Redesigning a three-helix minibinder against the transcriptional regulator MraZ

The site considered here, on MraZ from a member of the Bacteroidota, poses a mixed chemical problem. Leucines, isoleucines, valines and phenylalanines offer a greasy surface that a binder can cover, but lysines are scattered among them, and a histidine-bearing loop lies at one side. A binder has to bury oil without leaving the neighbouring charges badly matched. MraZ is a conserved bacterial transcription factor associated with the genes of cell division and cell wall synthesis.

Target, MraZ: MASMIGEYDCKVDAKGRFMFPVDLRKQLDAFFENGFVINRNLHQKCLVLYPLKEWERLNKKLSKLNRLIKANDVFVRKFTGGATNVEADNTGRLLLPKSLSDYADIKTDLKVLGSNNVIELWDKKLYEDFLNQEINIEKLAEDVLGGINFNDGDDE

Starting binder, 94 residues: SSSSSSSRIARALQKIFEAAAKPSNREALFLLQMIAAPIQQRIFQLLDQIDDDDDDDDDDEISSKISQLIKMYFAIDDKVQELREAIAASDSSS

The predicted pose of the binder on its target:
């Protein structure tokens, strides 16, 4: 499956549905017909829409965790909790489950983003606020992440 | 050596929380959310390295690193929730 790209302005109708962007449907091609899983983003106030094949791939990775270890079990529950199957209807619209749209504060104006193997769904104003953050995080990130070696194993 | 690994995690968490204590609650929340994403990404990258071909030694080390990252992720998430509550409380102006 090719990486998805693009930002699209959409509107949520009175029934909680939005028209799936035509350009993203073309990028998905045959995968569009297989449906999606939608869930909360764990660390941002937005939703993630996974093509079904991508959701299955991620679940396969999670299945390698030993769930007798409590932290691993809780991680899997947090990552998969709230996941809901959604399919486009015959007009090309997807329904946003109410509990998920409430989590992300999605009202009427929706930003839909292709992001590699997934699609992000944001309230448009919250997305614009996120992009317009004026914090100089470069210094803060260097102070914090420079002390943490994510690739680590080899030095002492 | 396990005490060496525990010491590294404790130091990393200390640096993260010290950096988050200086800025405003909104800046701290943004920073912690920015840090949580690569930790989650690294957890999935390490999960890809667990090979179904079964060599025990490498899998045990990788699993230990994953467990450490998951614990680190939860420590950050706990602080994120605390900051969200503090921001909500300060936004009520009465």
């Amino acid at each position: 499956m090719a990486s998805m790209i693009g930002e699209y302005d959409c509107k949520v109708d009175a029934k909680g549905r939005f028209m799936f962007p035509v350009d993203l449907r073309k990028q998905l091609d045959a995968f569009f017909e297989n449906g999606f899983v939608i869930n909360r983003n764990l660390h941002q106030k937005c939703l993630v829409l996974y093509p079904l094949k991508e959701w299955e791939r991620l679940n396969k990775k999670l299945s390698k965790l030993n769930r007798l270890i409590k932290a691993n079990d809780v991680f899997v529950r947090k990552f998969t909790g709230g996941a809901t199957n959604v399919e486009a209807d015959n007009t090309g619209r997807l329904l946003l489950p109410k509990s998920l749209s409430d989590y992300a504060d999605i009202k009427t104006d929706l930003k839909v983003l292709g992001s590699n193997n997934v699609i992000e769904l944001w309230d448009k104003k919250l997305y614009e606020d996120f992009l317009n953050q004026e914090i100089n995080i470069e210094k803060l990130a260097e102070d914090v992440l420079g002390g943490i070696n994510f690739n680590d194993g080899d030095d002492e | 050596s396990s005490s060496s690994s525990s010491s590294r995690i404790a130091r990393a968490l200390q640096k993260i929380f010290e950096a988050a204590a200086k800025p405003s609650n909104r800046e701290a929340l943004f920073l912690l959310q920015m840090i949580a994403a690569p930790i989650q990404q690294r957890i999935f990258q390490l999960l890809d390295q667990i090979d179904d071909d079964d060599d025990d030694d490498d899998d045990d080390e990788i699993s230990s690193k994953i467990s450490q990252l998951i614990k680190m992720y939860f420590a950050i998430d706990d602080k994120v929730q605390e900051l969200r509550e503090a921001i909500a409380a300060s936004d009520s102006s009465s």

All structures and all verdicts on binding below come out of computer models; nothing here has been measured. One design scores above another when its predicted binding is better. Every swap is made in the binder, on the best design so far, and the residues it touches belong to the target unless stated otherwise.

The starting binder lays three helices on the site. From helix 2, F30 packs against F130, I137 and Q133, F44 covers L58, L62, F79 and K61, and L47 rests on K61 and L65. From helix 3, I70 and F74 meet the surface around A71 and F75. Helix 1 contributes less, mainly A12 and I16 near V144 and I148.

The first design carries E27→Q on helix 2. E27 has no lasting contact with the target. The swap scores level with the starting design, which stays the best so far. Q27 now packs on I137, perhaps because a neutral side chain sits more easily beside isoleucine than a charged one. Elsewhere, the binder's R42 loses its hydrogen bond to the backbone of F150, and M72 leaves I148.

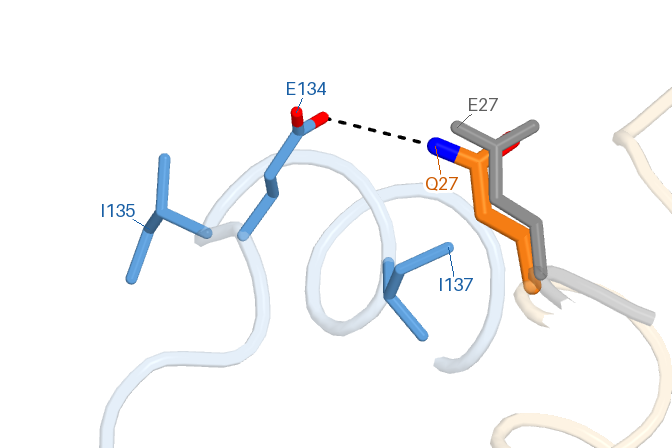
Close-up of E27→Q, with the old side chain in gray, the new one in orange and the target's E134, I135 and I137 in blue. Here and below, any dashes link polar atoms that lie close in one sampled model; the discussion ignores those that don't recur across predictions.

Next comes R8→H on helix 1, where R8 makes only passing contact with the target's D152 and E156. The score does not move, and the swap is not kept. H8 brushes G147 instead. The binder's M34 gains F130, while I16 loses I148 and R42 again loses its hydrogen bond. The arginine's hold on the acidic residues was loose, so there was probably little to forfeit.

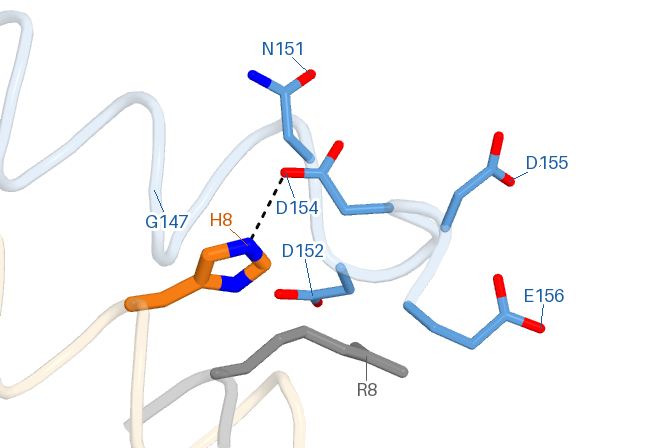
Close-up of R8→H, with the target's G147, N151, D152, D154, D155 and E156.

R42→F tests that helix 2 arginine directly. R42 packs on F150 and its side chain hydrogen-bonds to the backbone there. The result is a tie, and the best design so far keeps its arginine. F42 finds no lasting contact at all, so the arginine's contacts with F150 seem to count for little in the prediction.

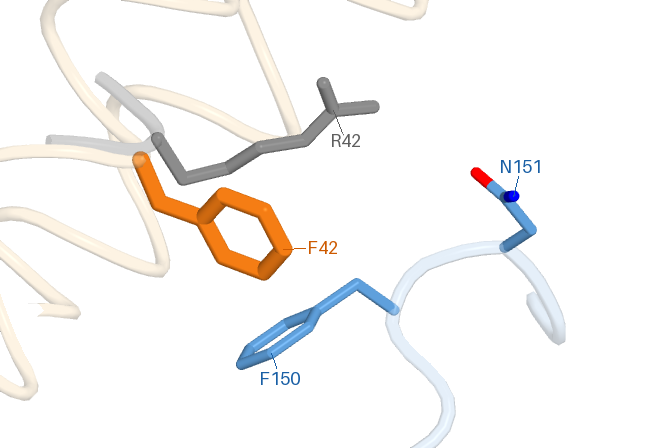
Close-up of R42→F, with the target's F150 and N151.

On helix 3, I70→F replaces a residue that packs on L65, A71, N72 and F75. This design scores below the best so far, and I70 stays. F70 still reaches L65, N72 and F75 but loses A71, and the binder's I43 comes away from F75. The likely reason is size: the ring may be too bulky for the space that isoleucine fills.

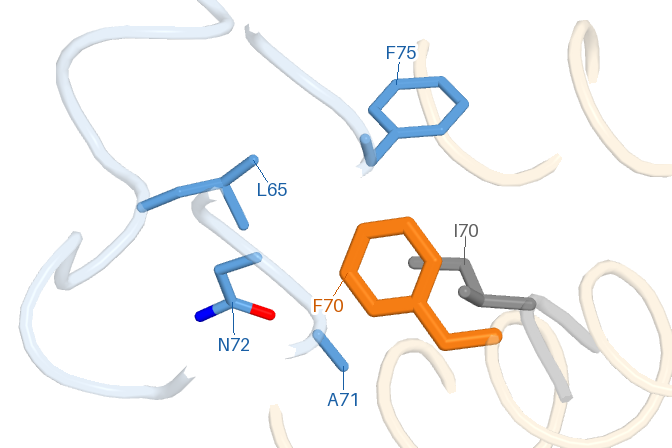
Close-up of I70→F, with the target's L65, A71, N72 and F75.

One helical turn along, F74→L makes the opposite kind of change, from ring to branched chain. F74 packs on A71, V74, F75 and K78. The new design scores above the starting one and becomes the best so far, so L74 is carried forward. L74 keeps A71, V74 and F75 and gives up K78. Around it, the binder's Q40 packs on H43, Y73 reaches L42, and D78 forms a salt bridge with K78. A smaller greasy side chain probably suits the small residues A71 and V74 better.

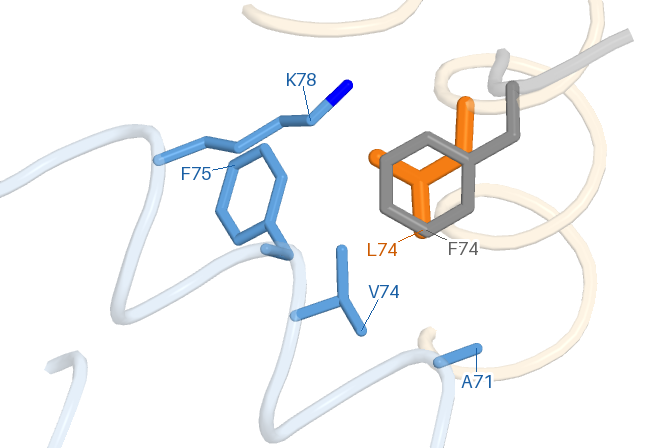
Close-up of F74→L, with the target's A71, V74, F75 and K78.

Three swaps then arrive together: I9→T on helix 1, F44→W on helix 2 and D77→L on helix 3. I9 has no lasting contact, F44 packs on L58, K61, L62, F75 and F79, and D77 holds a salt bridge with K78. Together they score above the best design so far, and all three are carried forward. T9 still touches nothing lastingly. W44 keeps its contacts except F75, and L77 trades the salt bridge for packing on L42 and H43. Q33 and Q40 lose their packing on H43, and I43 leaves F75. L77 meeting the greasy L42 is a plausible source of the gain, but nothing here separates the three.

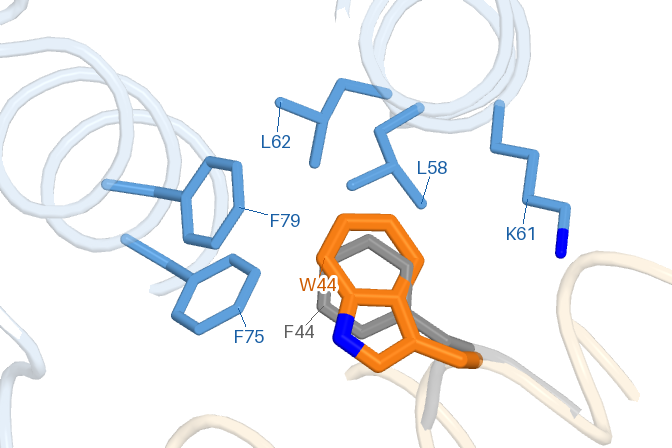
Close-up of F44→W, with the target's L58, K61, L62, F75 and F79.

The following design combines K15→R, Q33→E and R42→F. K15 only grazes V144, Q33 packs on Q44 and hydrogen-bonds through its side chain to the backbone of H43, and R42 now has no lasting contact. The trio matches the best design so far without passing it, and none is kept. R15 and F42 make no lasting contact, and E33 only skims H43, Q44 and F130. Why losing the Q33 hydrogen bond shows no cost is not clear from the contacts.

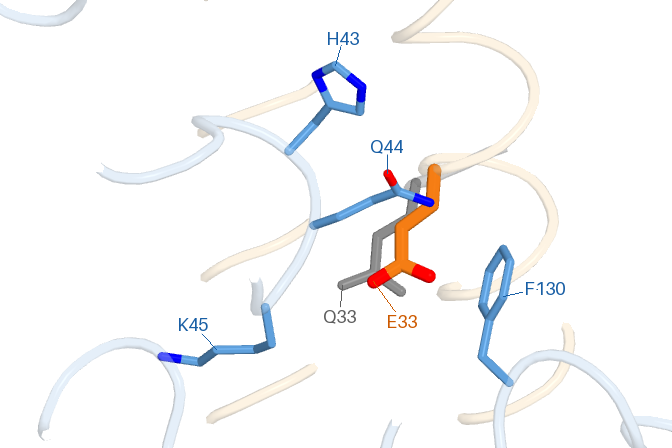
Close-up of Q33→E, with the target's H43, Q44, K45 and F130.

L31→Y alters a helix 2 leucine that packs on L140, A141 and V144. The change is neutral, and L31 remains. Y31 has only slight contact with K139 and L140, but the binder's M34 and I35 both move onto L140. Those neighbours may make up for the greasy contact that the more polar tyrosine gives away.

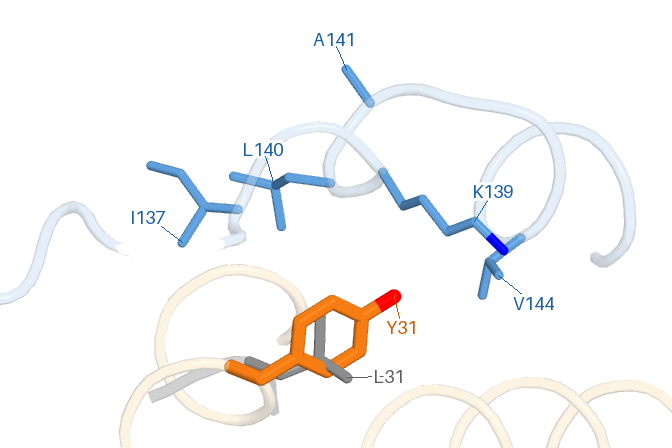
Close-up of L31→Y, with the target's I137, K139, L140, A141 and V144.

The same leucine appears again in a set of L31→F, W44→F and S67→T. W44 packs on L58, K61, L62 and F79, while S67, on helix 3, hydrogen-bonds to N72. Again the score holds steady, and the set is dropped. F31 keeps L140 and V144 but not A141, F44 regains F75, I43 returns to F75, and T67 preserves the bond to N72. Each swap keeps the general character of the side chain, which may be why so little changes.

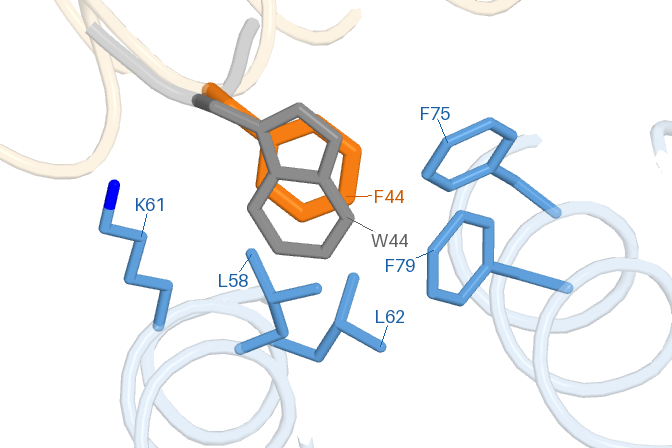
Close-up of W44→F, with the target's L58, K61, L62, F75 and F79.

A37→S makes a small change on helix 2, where A37 packs on H43. It makes no real difference to the score, and alanine stays. S37 packs on H43 just as before, and M72 picks up I148. The two side chains are close in size, so a similar fit is unsurprising.

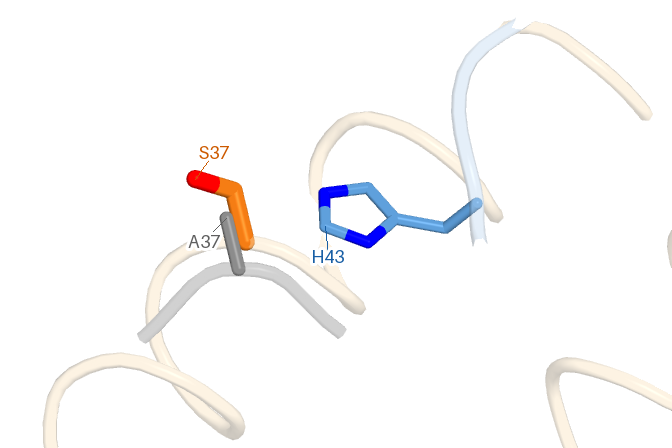
Close-up of A37→S, with the target's H43.

Another set joins E27→D, L47→K and R84→L. E27 lightly touches I137. L47 packs on K61 and L65, and its backbone hydrogen-bonds to K64. R84, on helix 3, has loose contact with H43, Q44, K45 and Y103. This design scores far below the best so far, and all three swaps are discarded. K47 still packs on K61 and L65, and its side chain bonds to the backbone of K61, but the backbone bond to K64 is gone. D27 packs on I135 and L84 touches nothing lastingly. Nearby, F30 exchanges I137 for I135, L31 loses A141, I35 loses V144, W44 gains F75, and D48 gains a salt bridge with R57. A positive charge placed beside K61 and K64 is the likeliest culprit, though the swaps were not tested apart.

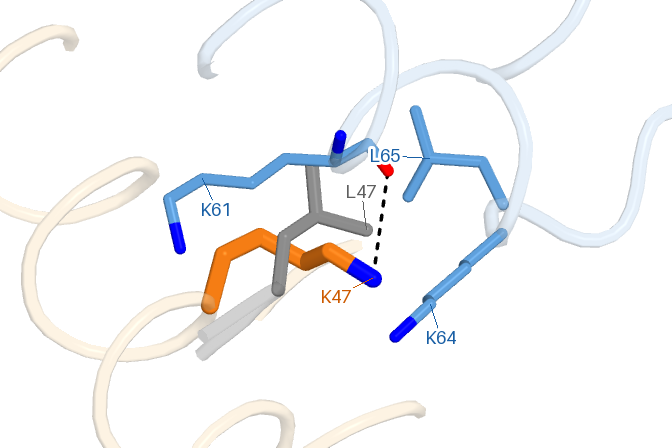
Close-up of L47→K, with the target's K61, K64 and L65.

Q33→L, A37→V and D52→N come next. Q33 has its packing on Q44 and its hydrogen bond to the backbone of H43, A37 packs on H43, and D52, in the loop after helix 2, glances off K60 and K64. The outcome is a draw, and the best design so far is unchanged. L33 packs on H43 without the hydrogen bond, V37 hardly meets H43, and N52 packs on K64. These small gains and losses may cancel.

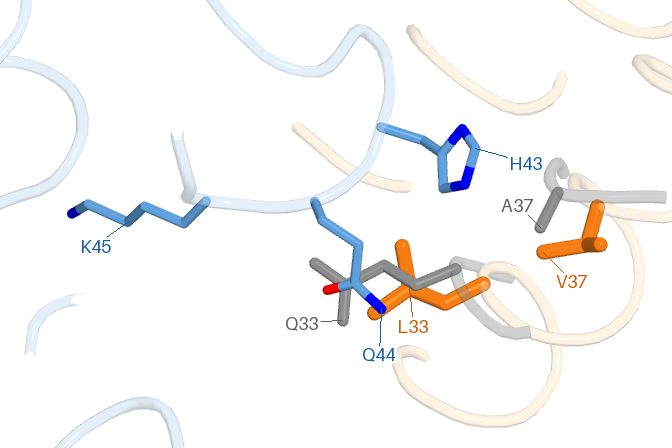
Close-up of Q33→L and A37→V, with the target's H43, Q44 and K45.

A further design takes K15→Y, M34→H and Y73→F. K15 grazes V144, M34 has no lasting contact, and Y73, on helix 3, packs on L42, H43 and F75 and hydrogen-bonds to H43. It scores on a par with the best so far and is set aside. Y15 packs on V144, and H34 on F130 and I137. F73 keeps L42 and F75 but loses H43, while the binder's Q40 forms a hydrogen bond to H43 and I43 packs on F75. The Q40 bond may stand in for the one that phenylalanine, lacking a hydroxyl, cannot make.

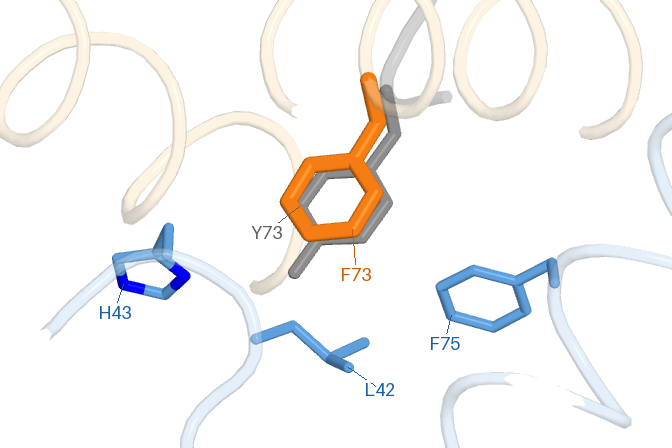
Close-up of Y73→F, with the target's L42, H43 and F75.

A37→H puts a much larger, aromatic side chain where alanine packs on H43. The score is essentially the same, and A37 is retained. H37 also packs on H43, with no other change in contact. The extra size evidently can be accommodated, but it appears to buy nothing.

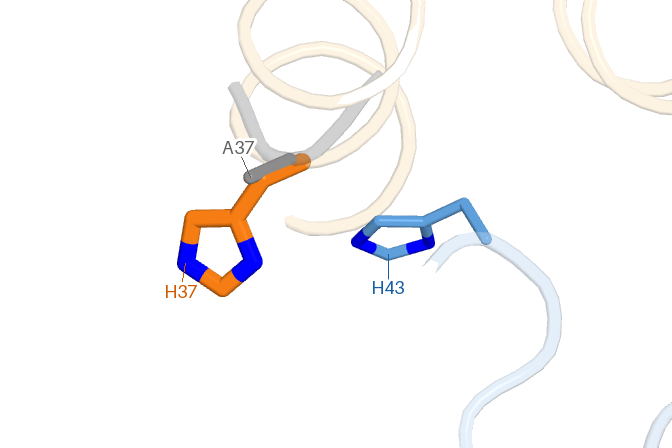
Close-up of A37→H, with the target's H43.

E27→F returns to the residue that lightly touches I137. No shift in score follows, and E27 stays. F27 packs firmly on I137 and F30 adds E134, but L31 loses L140 and A141, and I35 loses V144. The greasy contact gained at one point is probably offset by that lost at the others.

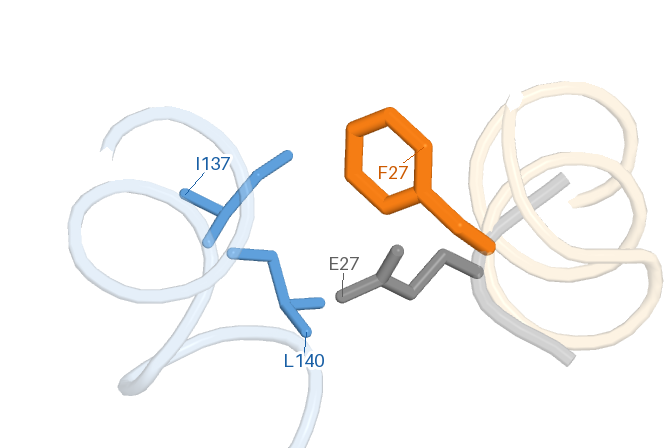
Close-up of E27→F, the old binder laid onto the new pose, with the target's I137 and L140.

I35→V, W44→L and D52→W are made together. I35 packs on V144, W44 on L58, K61, L62 and F79, and D52 has slight contact with K60 and K64. The design comes out even with the best so far, which is left as it was. V35 holds V144, L44 keeps only L58, and W52 packs on S63 and K64. Q40 gains F79 and I43 gains F75. Contacts made elsewhere may cover for the smaller L44.

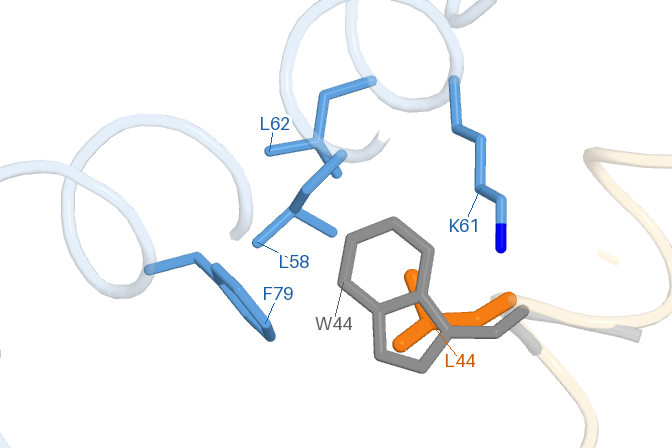
Close-up of W44→L, with the target's L58, K61, L62 and F79.

R11→A, K15→R and S67→T form another trio. R11, on helix 1, has a salt bridge with E156, K15 grazes V144, and S67 hydrogen-bonds to N72. The score stays where it was, and the swaps are not adopted. A11 touches nothing lastingly, R15 brushes G147, and T67 keeps the bond to N72, as expected of another hydroxyl side chain. The salt bridge at the edge seems to add little to the predicted binding.

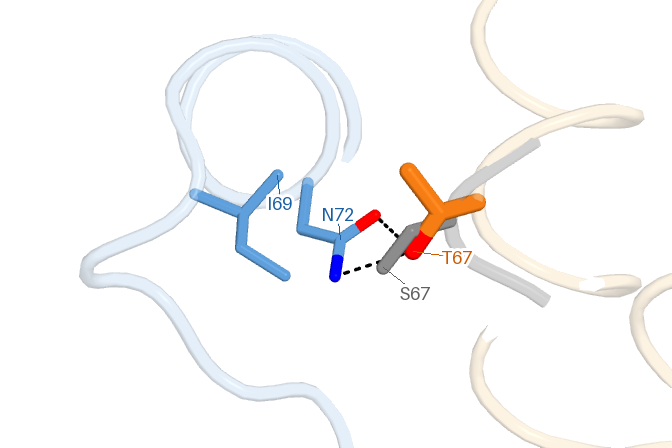
Close-up of S67→T, with the target's I69 and N72.

With all the designs compared, the best is the one carrying F74→L together with I9→T, F44→W and D77→L. It scores far above the starting design, and its modelled interface is confident.

Final binder: SSSSSSSRTARALQKIFEAAAKPSNREALFLLQMIAAPIQQRIWQLLDQIDDDDDDDDDDEISSKISQLIKMYLAILDKVQELREAIAASDSSS

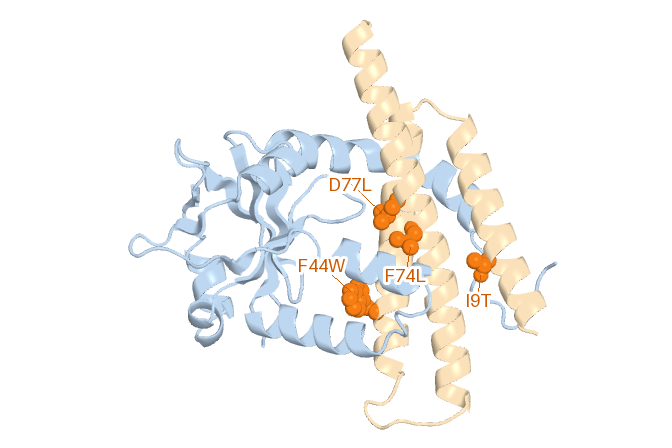
The whole final complex, with the target in pale blue, the binder in pale orange and the side chains that differ from the start as orange spheres.

What the predictions favor is a greasy core with well-chosen sizes. On helix 3, position 70 wants isoleucine rather than phenylalanine against L65, A71, N72 and F75, and position 74 prefers leucine to phenylalanine beside A71 and V74. Leucine at 77, over L42 and H43, belongs to a winning set, so its own share is unproven. Y73 adds an aromatic face to L42 and F75, and phenylalanine is tolerated there in company. At 67, serine and threonine both keep the bond to N72.

On helix 2, position 44 needs a greasy side chain over L58, but tryptophan, phenylalanine and leucine score alike in the sets tried after tryptophan came in. L31 covers L140, A141 and V144, yet aromatic replacements are tolerated. L47 is best left greasy: lysine there, beside K61 and K64, features in the one steep fall, though two other swaps came with it. D48 offers the opposite charge to K61 and was never varied. Positions 27, 33 and 37 accept varied side chains without gain, as do the edge positions 8, 11 and 42. The predictions therefore advise against bulky rings at 70 and 74, caution against added positive charge near the lysines, and promise little from polishing the rim.